Q: A lysine, the second of an adjacent pair, stands out on a helix of our target, the DRBM domain of human spermatid perinuclear RNA-binding protein. What does this surface want from an antibody Fv?

Target: DLMNALMRLNQIRPGLQYKLLSQSGPVHAPVFTMSVDVDGTTYEASGPSKKTAKLHVAVKVLQAMGY

Starting antibody: VH: EVQLVESGGGLVQPGGSLRLSCAASGFTFRSFPMNWVRQAPGKGLEWVGEILPMIIPVTTHYAESVKGRFTISRDDSKNSLYLQMNSLKTEDTAVYYCARLPVDNDGGGSSEYNMAPWGQGTTVTVSS VL: DIVMTQTPLSLSVTPGQPASISCKSSQSVYLLEGDIDLNWVLQKPGQSPQRLIYEVSNRASGVPDRFSGSGSGTDFTLKISRVEAEDVGVYYCMQDVFLLTFGQGTKLEIK

Predicted structure:
Amino acid sequence: DLMNALMRLNQIRPGLQYKLLSQSGPVHAPVFTMSVDVDGTTYEASGPSKKTAKLHVAVKVLQAMGY
Amino acid sequence: EVQLVESGGGLVQPGGSLRLSCAASGFTFRSFPMNWVRQAPGKGLEWVGEILPMIIPVTTHYAESVKGRFTISRDDSKNSLYLQMNSLKTEDTAVYYCARLPVDNDGGGSSEYNMAPWGQGTTVTVSS
Amino acid sequence: DIVMTQTPLSLSVTPGQPASISCKSSQSVYLLEGDIDLNWVLQKPGQSPQRLIYEVSNRASGVPDRFSGSGSGTDFTLKISRVEAEDVGVYYCMQDVFLLTFGQGTKLEIK
């Protein structure tokens, strides 16, 4: 049973500020692109909701950190 | 329109097993985290567990009360969410709902997309 | 986990009078800068929960305008400007910034 990426990243780096970069696509199939800056590096990813895009961003951050 | 339809509930003895299903439609199921929520008779809403989208390494999280006994899975090709319940106890008696949680979509879409309607749930009764 | 605390847990209201329900979160429920993941559902007697308010103040489809939500930080409020008989039920606040949690529920009754 693994902790989701948003929870894990928040434990390591509390208070990260995620930003919405863009929203595109039709209303029933939107694409959200989110970003976060961690230790001087900007990470971004997309998803069909803001939370799913944040999850993808958090995965990228954790992978970059070696987790 | 967004719909979630639960099924598979029934009467089962303590120690038994049951598998619940949730059929989803009207949204891109594979891309959303999904949750199971239950409500014991006369009680409030209680989170059971979640499963994340498959494109993130598959992860599940469970309430302490069900950990080790319940398993959440999903089949994105069938837009279906499952709850395998083993070693059932009388305190597992409840109506079980699947849930897709509210999302903020700024594009002027239907409020049904932003906040999915709840289904009727499926009733699990654990009794001798 | 983010603990959601509702007050009062029970409320008796004369029809036509206002009602107010408080929900406090144990920590911030901001999903991202400017967006707050605080939602309300209503469960009428004998029914499944139904959508009421999402992201603090947005009414779900079909919800009458006598329902309004407000708040910021960790303090949020659901108001009903004039309670009607059909408003009877249990109101829950909920959030899913990390994991889904619900308030204890507030039972609204007609006195």

A: Every structure and binding change here is computed, not measured, and reflects how a prediction model rates each variant's interface. Numbering runs sequentially along each chain. The starting antibody has no reliable placement on the target, so its residues have no assignable contacts.

Q: Round one makes heavy-chain N105D and D106S in CDR-H3, with light-chain L32S and D35E in CDR-L1. Is that favourable for binding?

A: No, it is predicted to be unfavourable. The placement stays uncertain, so contacts cannot explain why. The start remains the best design so far.

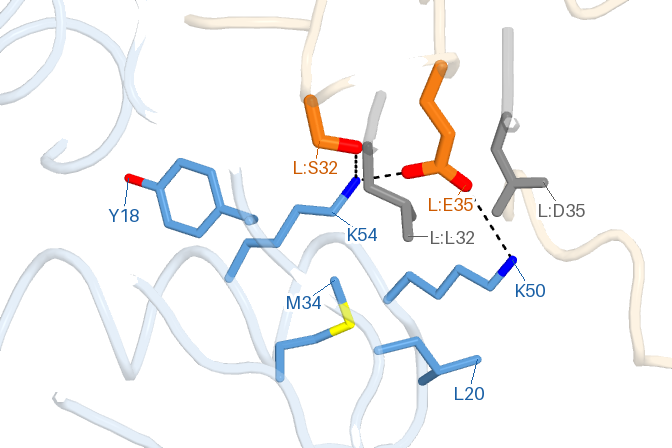
Light-chain L32S and D35E, with old side chains gray, new ones orange, and target residues including Tyr18, Lys50 and Lys54 blue. Only one of the repeated predictions is pictured each time, with dashes for its possible hydrogen bonds; only those that persist from model to model count as bonds in the text.

Q: Do heavy-chain S31R in CDR-H1, heavy-chain D106I and light-chain L32F reduce the hold?

A: Probably, the predictions suggest. No dependable pose emerges, and the changes are dropped.

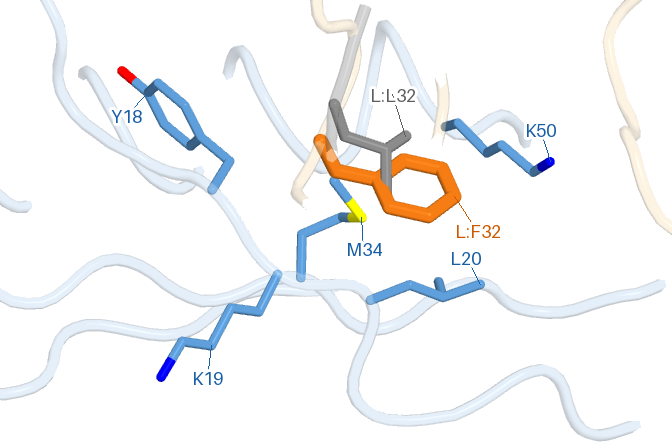
Light-chain L32F with target Tyr18, Leu20, Met34 and Lys50.

Q: Heavy-chain D106I with light-chain L31F and L32F: good idea or bad?

A: Neither, really. Predicted binding holds steady and the pose is unresolved, so the start stays.

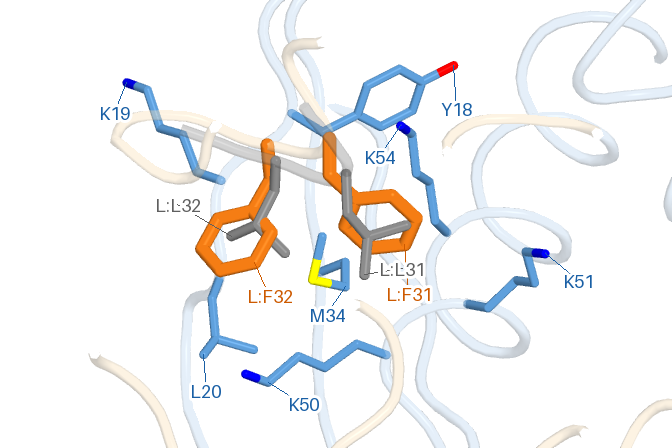
Light-chain L31F and L32F with target Tyr18, Met34, Lys50 and Lys54.

Q: Is heavy-chain G107N, alone in CDR-H3, favourable?

A: It is neutral in the model. Adding this polar side chain settles no pose, and it is not kept.

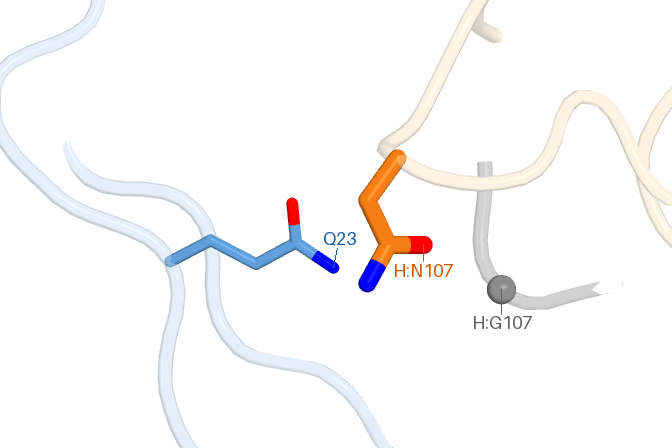
Heavy-chain G107N with target Gln23, the old binder laid onto the new pose.

Q: Do heavy-chain P53R in CDR-H2, heavy-chain D104E and Y113V in CDR-H3, and light-chain V97L in CDR-L3 weaken the hold?

A: Yes, the predicted hold is reduced, with no trustworthy contacts to explain it. All are dropped.

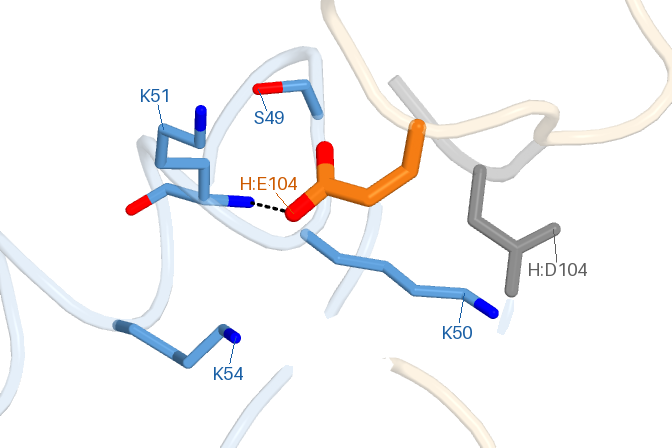
Heavy-chain D104E with target Ser49, Lys50, Lys51 and Lys54.

Q: Heavy-chain S31R and P33E in CDR-H1, plus light-chain Y30I in CDR-L1: good or bad?

A: Neither. Computed binding is about level, the placement is still unsure, and the start stands.

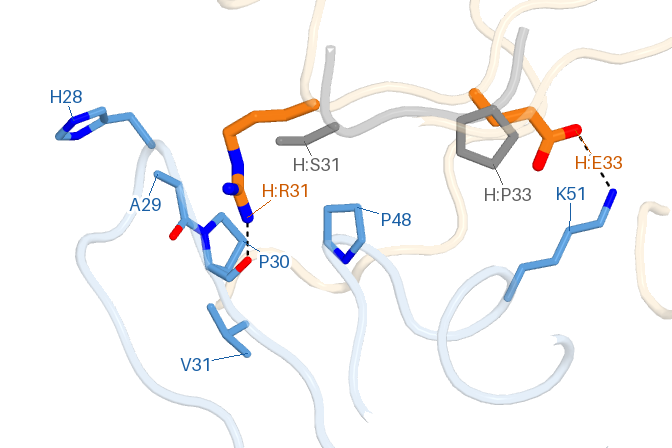
Heavy-chain S31R and P33E with target Ala29, Pro30, Pro48 and Lys51, the old binder laid onto the new pose.

Q: Are heavy-chain S31R, I56P in CDR-H2 and D106T favourable alongside light-chain L31F?

A: No, the set is modelled as unfavourable and is discarded. Again there is no firm pose to interpret.

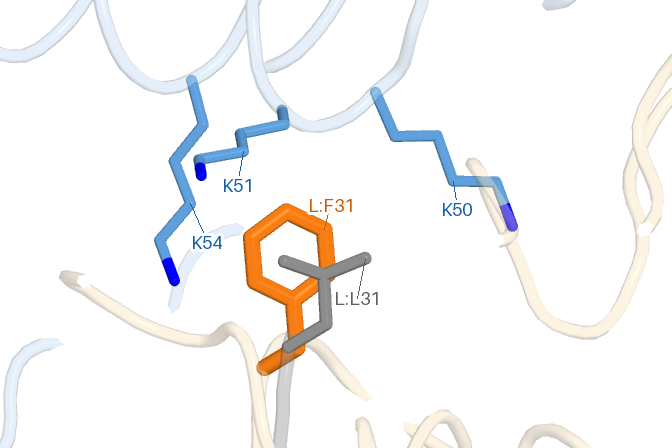
Light-chain L31F with target Lys50, Lys51 and Lys54.

Q: Does heavy-chain D104H, with light-chain L31Y and the CDR-L3 change D96Y, loosen the hold?

A: Yes, the expected hold is looser, for reasons the uncertain pose leaves open. The start is still the best design so far.

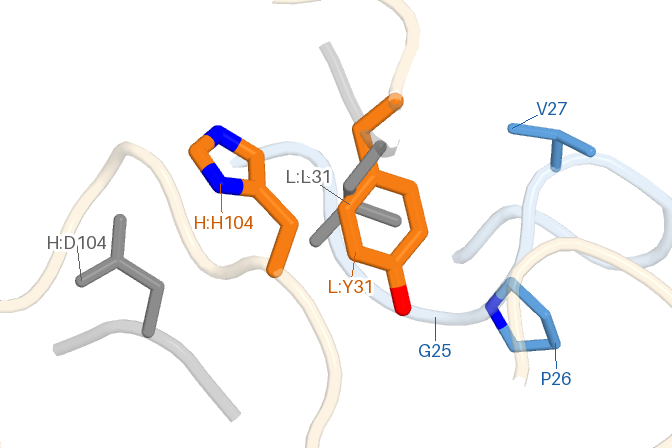
Light-chain L31Y and heavy-chain D104H with target Gly25, Pro26 and Val27, the old binder laid onto the new pose.

Q: Heavy-chain P33E, with P102N and D106I in CDR-H3, plus light-chain L32F: good idea or bad?

A: Good idea: predicted affinity rises, and this becomes the best design so far. A defined pose appears. Light-chain Phe32 nestles against target Tyr18, Leu20, Met34 and Lys50, while heavy-chain Ile106 meets target Val27, Pro30 and Phe32. Both patches are largely nonpolar, which plausibly suits these side chains. Heavy-chain Glu33 grazes target Lys51 and Thr52, and heavy-chain Asn102 grazes target Ser49 and Lys51. Only P102N is new to these rounds, but it is not isolated, so credit belongs to the combination.

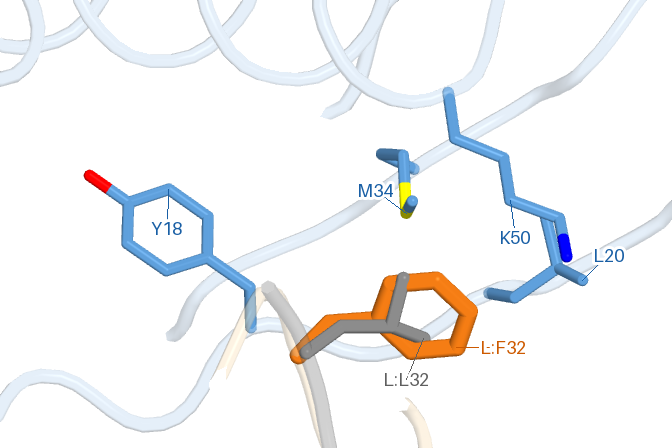
Light-chain L32F with target Tyr18, Leu20, Met34 and Lys50.

Q: On that design, are heavy-chain S31R, E33D, I56G and I106T favourable?

A: Beforehand, heavy-chain Ser31 touches target Pro48, heavy-chain Ile56 has no lasting partner, and Glu33 and Ile106 sit as just described. The prediction is neutral, and the set is not kept. The pose shifts: heavy-chain Thr106 moves to target Gln23, heavy-chain Asp33 remains marginal, and heavy-chain Arg31 meets target Ala29 and hydrogen-bonds to the Pro30 backbone. Those gains may offset the lost nonpolar contact.

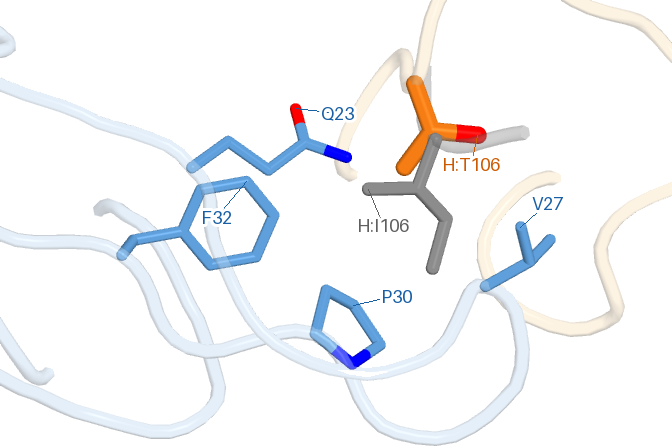
Heavy-chain I106T with target Gln23, Val27, Pro30 and Phe32.

Q: Does light-chain F32K reduce the hold?

A: It replaces the ring lying against target Tyr18, Leu20, Met34 and Lys50. Yes, the predicted hold is reduced, and the pose becomes unreliable. A positive charge likely suits neither the greasy patch nor the neighbouring target lysine. Phenylalanine stays.

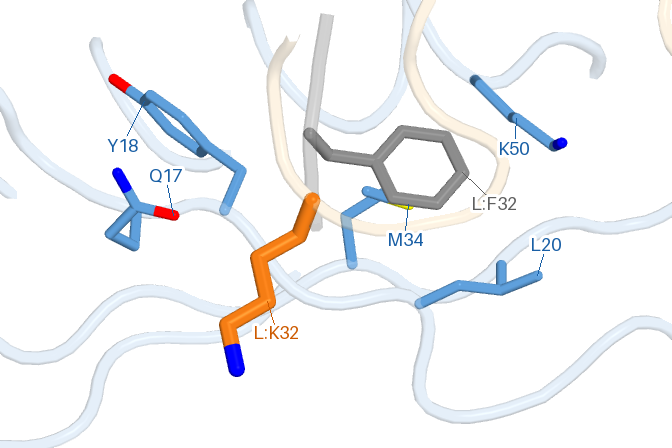
Light-chain F32K with target Tyr18, Leu20, Met34 and Lys50.

Q: Heavy-chain D104I: good or bad?

A: The aspartate contacts target Phe32, Ser49 and Lys50, and hydrogen-bonds to the Lys50 backbone. Neither, really: modelled binding holds steady, and aspartate is retained. Isoleucine keeps only target Phe32, but heavy-chain Thr28 and Glu33 gain hydrogen bonds to the target backbone at His28 and Thr52, respectively, which may compensate.

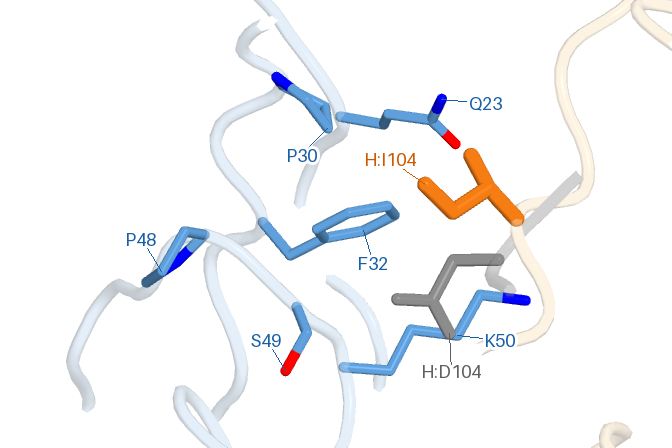
Heavy-chain D104I with target Phe32, Ser49 and Lys50.

Q: Are heavy-chain S31R and I56P with light-chain L31F favourable?

A: Heavy-chain Ser31 touches target Pro48, and heavy-chain Ile56 has no consistent contact. Light-chain Leu31 leans on target Lys50, its backbone hydrogen-bonding to target Lys54. Yes, the set is predicted to be favourable and becomes the best design so far.

Heavy-chain Arg31 adds target Ala29 and a hydrogen bond to the Pro30 backbone, while heavy-chain Pro56 stays off the interface. Light-chain Phe31 keeps the backbone bond and spreads across target Lys50, Lys51 and Lys54, whose long hydrocarbon stems can support a ring. The added contact may outweigh the loss of light-chain Asp35 and Glu55 salt bridges to target Lys50. The same changes fare worse on the starting design with heavy-chain D106T, so context seems to matter.

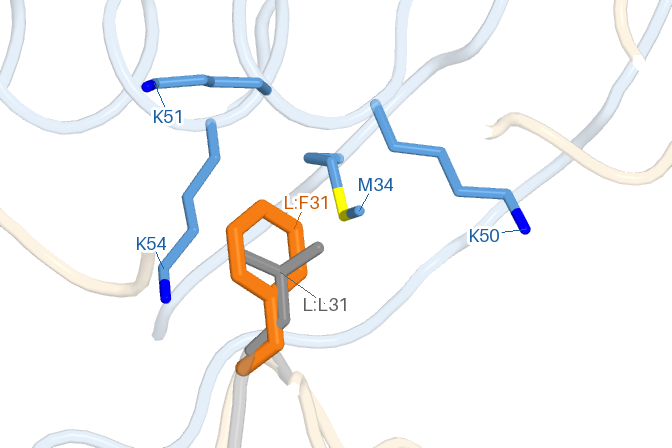
Light-chain L31F with target Met34, Lys50, Lys51 and Lys54.

Q: Does heavy-chain E33H, with light-chain F32W and F98H, weaken the hold?

A: Heavy-chain Glu33 now hydrogen-bonds to target Ser49 and Thr52, and light-chain Phe32 occupies its nonpolar patch. Light-chain Phe98, in CDR-L3, covers target Leu6, Met7 and Asn10, its backbone bonding to target Asn4. Yes, the computed hold weakens, and the set is dropped.

In a shifted pose, heavy-chain His33 bonds only to target Ser49. Light-chain His98 loses target Met7 but hydrogen-bonds to target Asn10 and, through its backbone, Lys51. Light-chain Trp32 adds target Lys19 and Phe32. Its bulk might displace the antibody, though either histidine could be responsible.

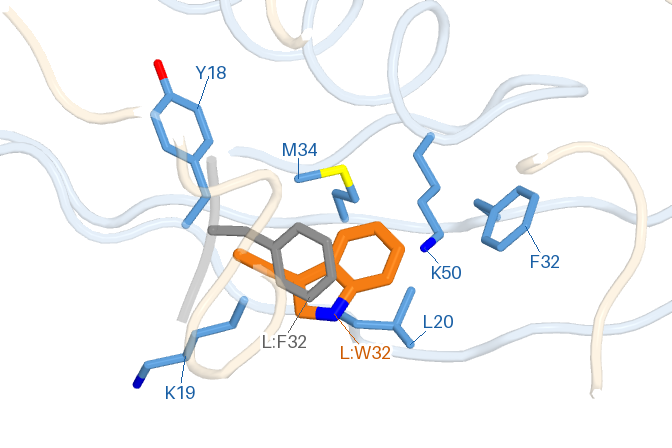
Light-chain F32W with target Tyr18, Lys19, Leu20, Phe32, Met34 and Lys50.

Q: Heavy-chain Y113N: good idea or bad?

A: This CDR-H3 tyrosine rests on target Pro30. Bad idea: predicted binding drops sharply, so tyrosine stays. Asparagine finds no stable partner, and heavy-chain Arg31 slips from target Ala29, Pro30 and Pro48 to Val27 and His28. Aromatic rings stack well on proline, so the tyrosine probably helps position this target loop. A new salt bridge from heavy-chain Glu33 to target Lys51 apparently cannot compensate.

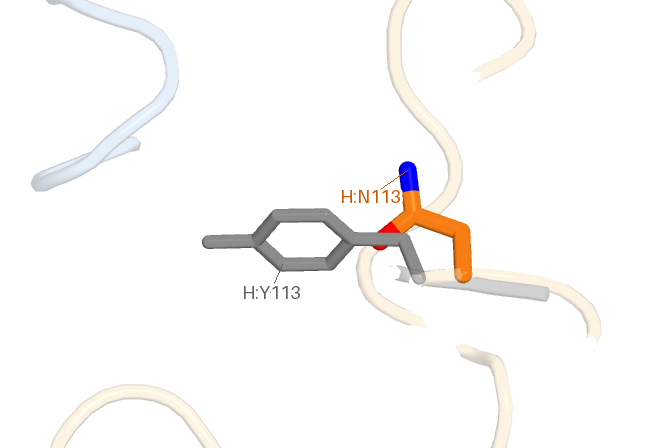
Heavy-chain Y113N, the old binder laid onto the new pose, with no target residue near enough to draw.

Q: Is light-chain Y30I favourable by itself?

A: The tyrosine only brushes target Lys54. Yes, the prediction is favourable, making this the best design so far. Isoleucine also just brushes that lysine, while packing is lost between heavy-chain Arg31 and target Pro48, and between light-chain Asp96 and target Lys51. The contacts do not explain the gain.

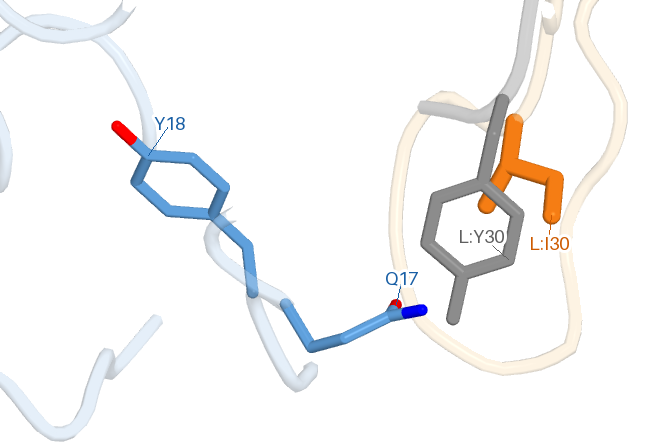
Light-chain Y30I with target Gln17 and Tyr18.

Q: Does heavy-chain V58I reduce the hold?

A: This CDR-H2 valine has no persistent target contact. Yes, the modelled hold is reduced, and valine stays. Isoleucine has no partner either, but light-chain Phe31 loses its packing against target Lys50 and Lys51 and its bond to Lys54, while the heavy chain gains contacts. The extra bulk may act indirectly, tilting the antibody.

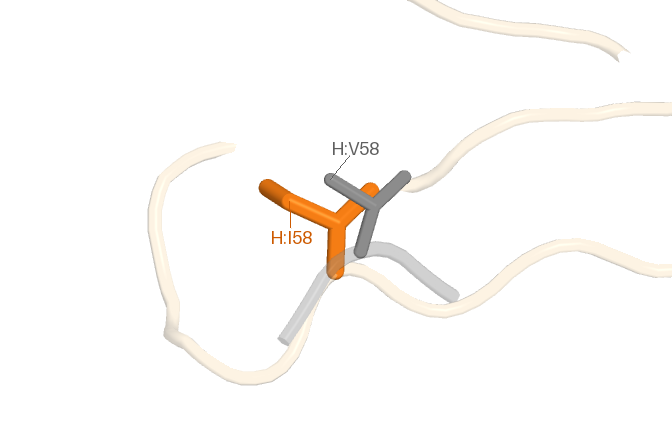
Heavy-chain V58I, with no target residue near enough to draw.

Q: Heavy-chain E50D and D104F with light-chain D96Q and L99Y: good or bad?

A: Heavy-chain Glu50, in CDR-H2, and light-chain Asp96 both form salt bridges with target Lys51. Heavy-chain Asp104 meets target Phe32, Ser49 and Lys50, and light-chain Leu99 touches target Met7. Bad idea: expected binding falls steeply, and the set is discarded. No dependable pose survives. Shortening one acid and neutralising the other plausibly undoes the pairing with Lys51, although the new rings could also crowd the interface.

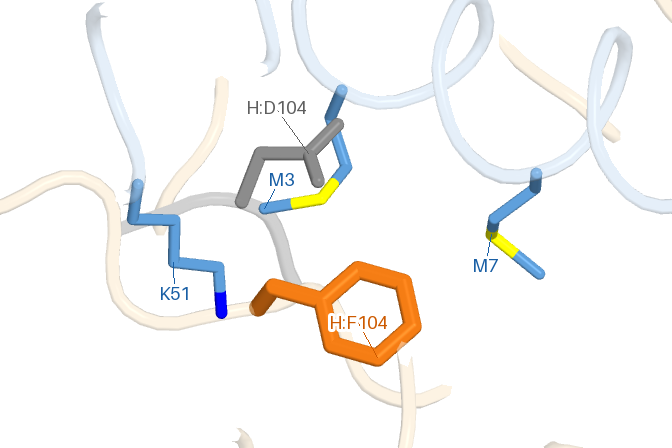
Heavy-chain D104F with target Met3, Met7 and Lys51, the old binder laid onto the new pose.

Q: Is heavy-chain E33D with light-chain F31L, F32L and L99T favourable?

A: Heavy-chain Glu33 bonds to target Ser49 and Thr52. The light-chain rings cover the target's lysines and nonpolar patch, and light-chain Leu99 meets target Met7. No, the set is predicted to be strongly unfavourable and is dropped.

Heavy-chain Asp33 keeps only target Thr52. Light-chain Leu31 leaves the lysines for target Leu6 and Tyr18, light-chain Leu32 loses target Leu20 and Lys50, and light-chain Thr99 still reaches target Met7. Losing both rings may unseat CDR-L1, but no single change is isolated.

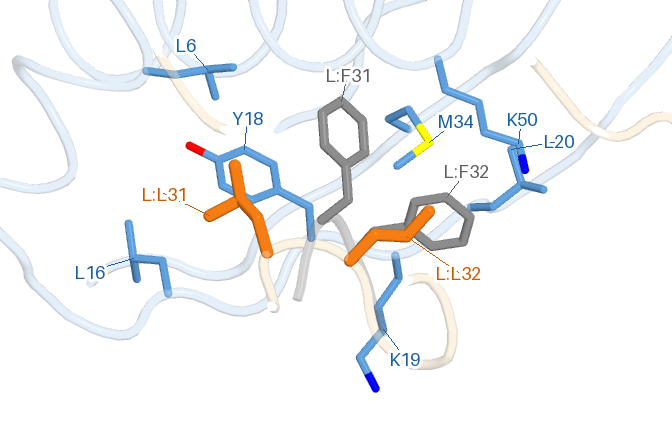
Light-chain F31L and F32L with target Leu6, Tyr18, Leu20, Met34 and Lys50.

Q: Which design is best overall?

A: The one carrying heavy-chain S31R, P33E, I56P, P102N and D106I, with light-chain Y30I, L31F and L32F. Its predicted binding is far better than the start's, and its modelled interface is moderately confident.

Final antibody: VH: EVQLVESGGGLVQPGGSLRLSCAASGFTFRRFEMNWVRQAPGKGLEWVGEILPMIPPVTTHYAESVKGRFTISRDDSKNSLYLQMNSLKTEDTAVYYCARLNVDNIGGGSSEYNMAPWGQGTTVTVSS VL: DIVMTQTPLSLSVTPGQPASISCKSSQSVIFFEGDIDLNWVLQKPGQSPQRLIYEVSNRASGVPDRFSGSGSGTDFTLKISRVEAEDVGVYYCMQDVFLLTFGQGTKLEIK

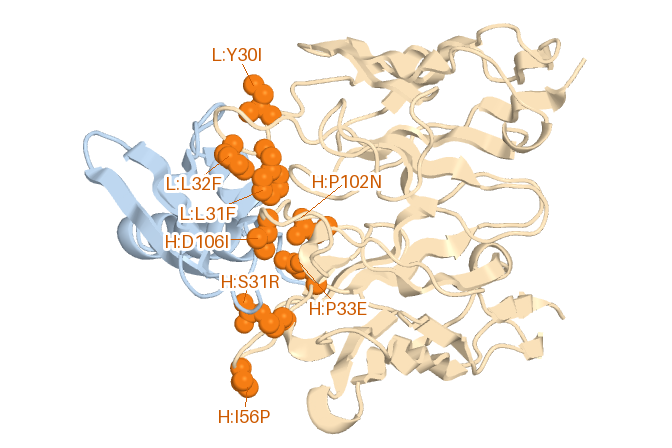
The whole final complex, with the target pale blue, the binder pale orange and side chains that differ from the start as orange spheres.

Q: So what does this target want from a binder?

A: The predictions favour acids around target Lys51, supplied by heavy-chain Glu50 and light-chain Asp96, with heavy-chain Glu33 hydrogen-bonding nearby. They favour phenylalanines at light-chain 31, across the target's lysine stems, and at light-chain 32, against target Tyr18, Leu20 and Met34. Around target Pro30 they favour an aromatic heavy-chain Tyr113, a nonpolar Ile106 and a long hydrogen-bond donor, Arg31. Nonpolar light-chain Phe98 and Leu99 cover target Met7.

Single changes support light-chain Phe32, heavy-chain Tyr113 and, without a clear contact explanation, light-chain Ile30. The other preferences are inferred from combinations and contacts. Heavy-chain 104 tolerates isoleucine in place of aspartate. The predictions disfavour lysine at light-chain 32, asparagine at heavy-chain 113, isoleucine at heavy-chain 58, and combinations that remove both CDR-L1 phenylalanines or disturb the acids facing target Lys51.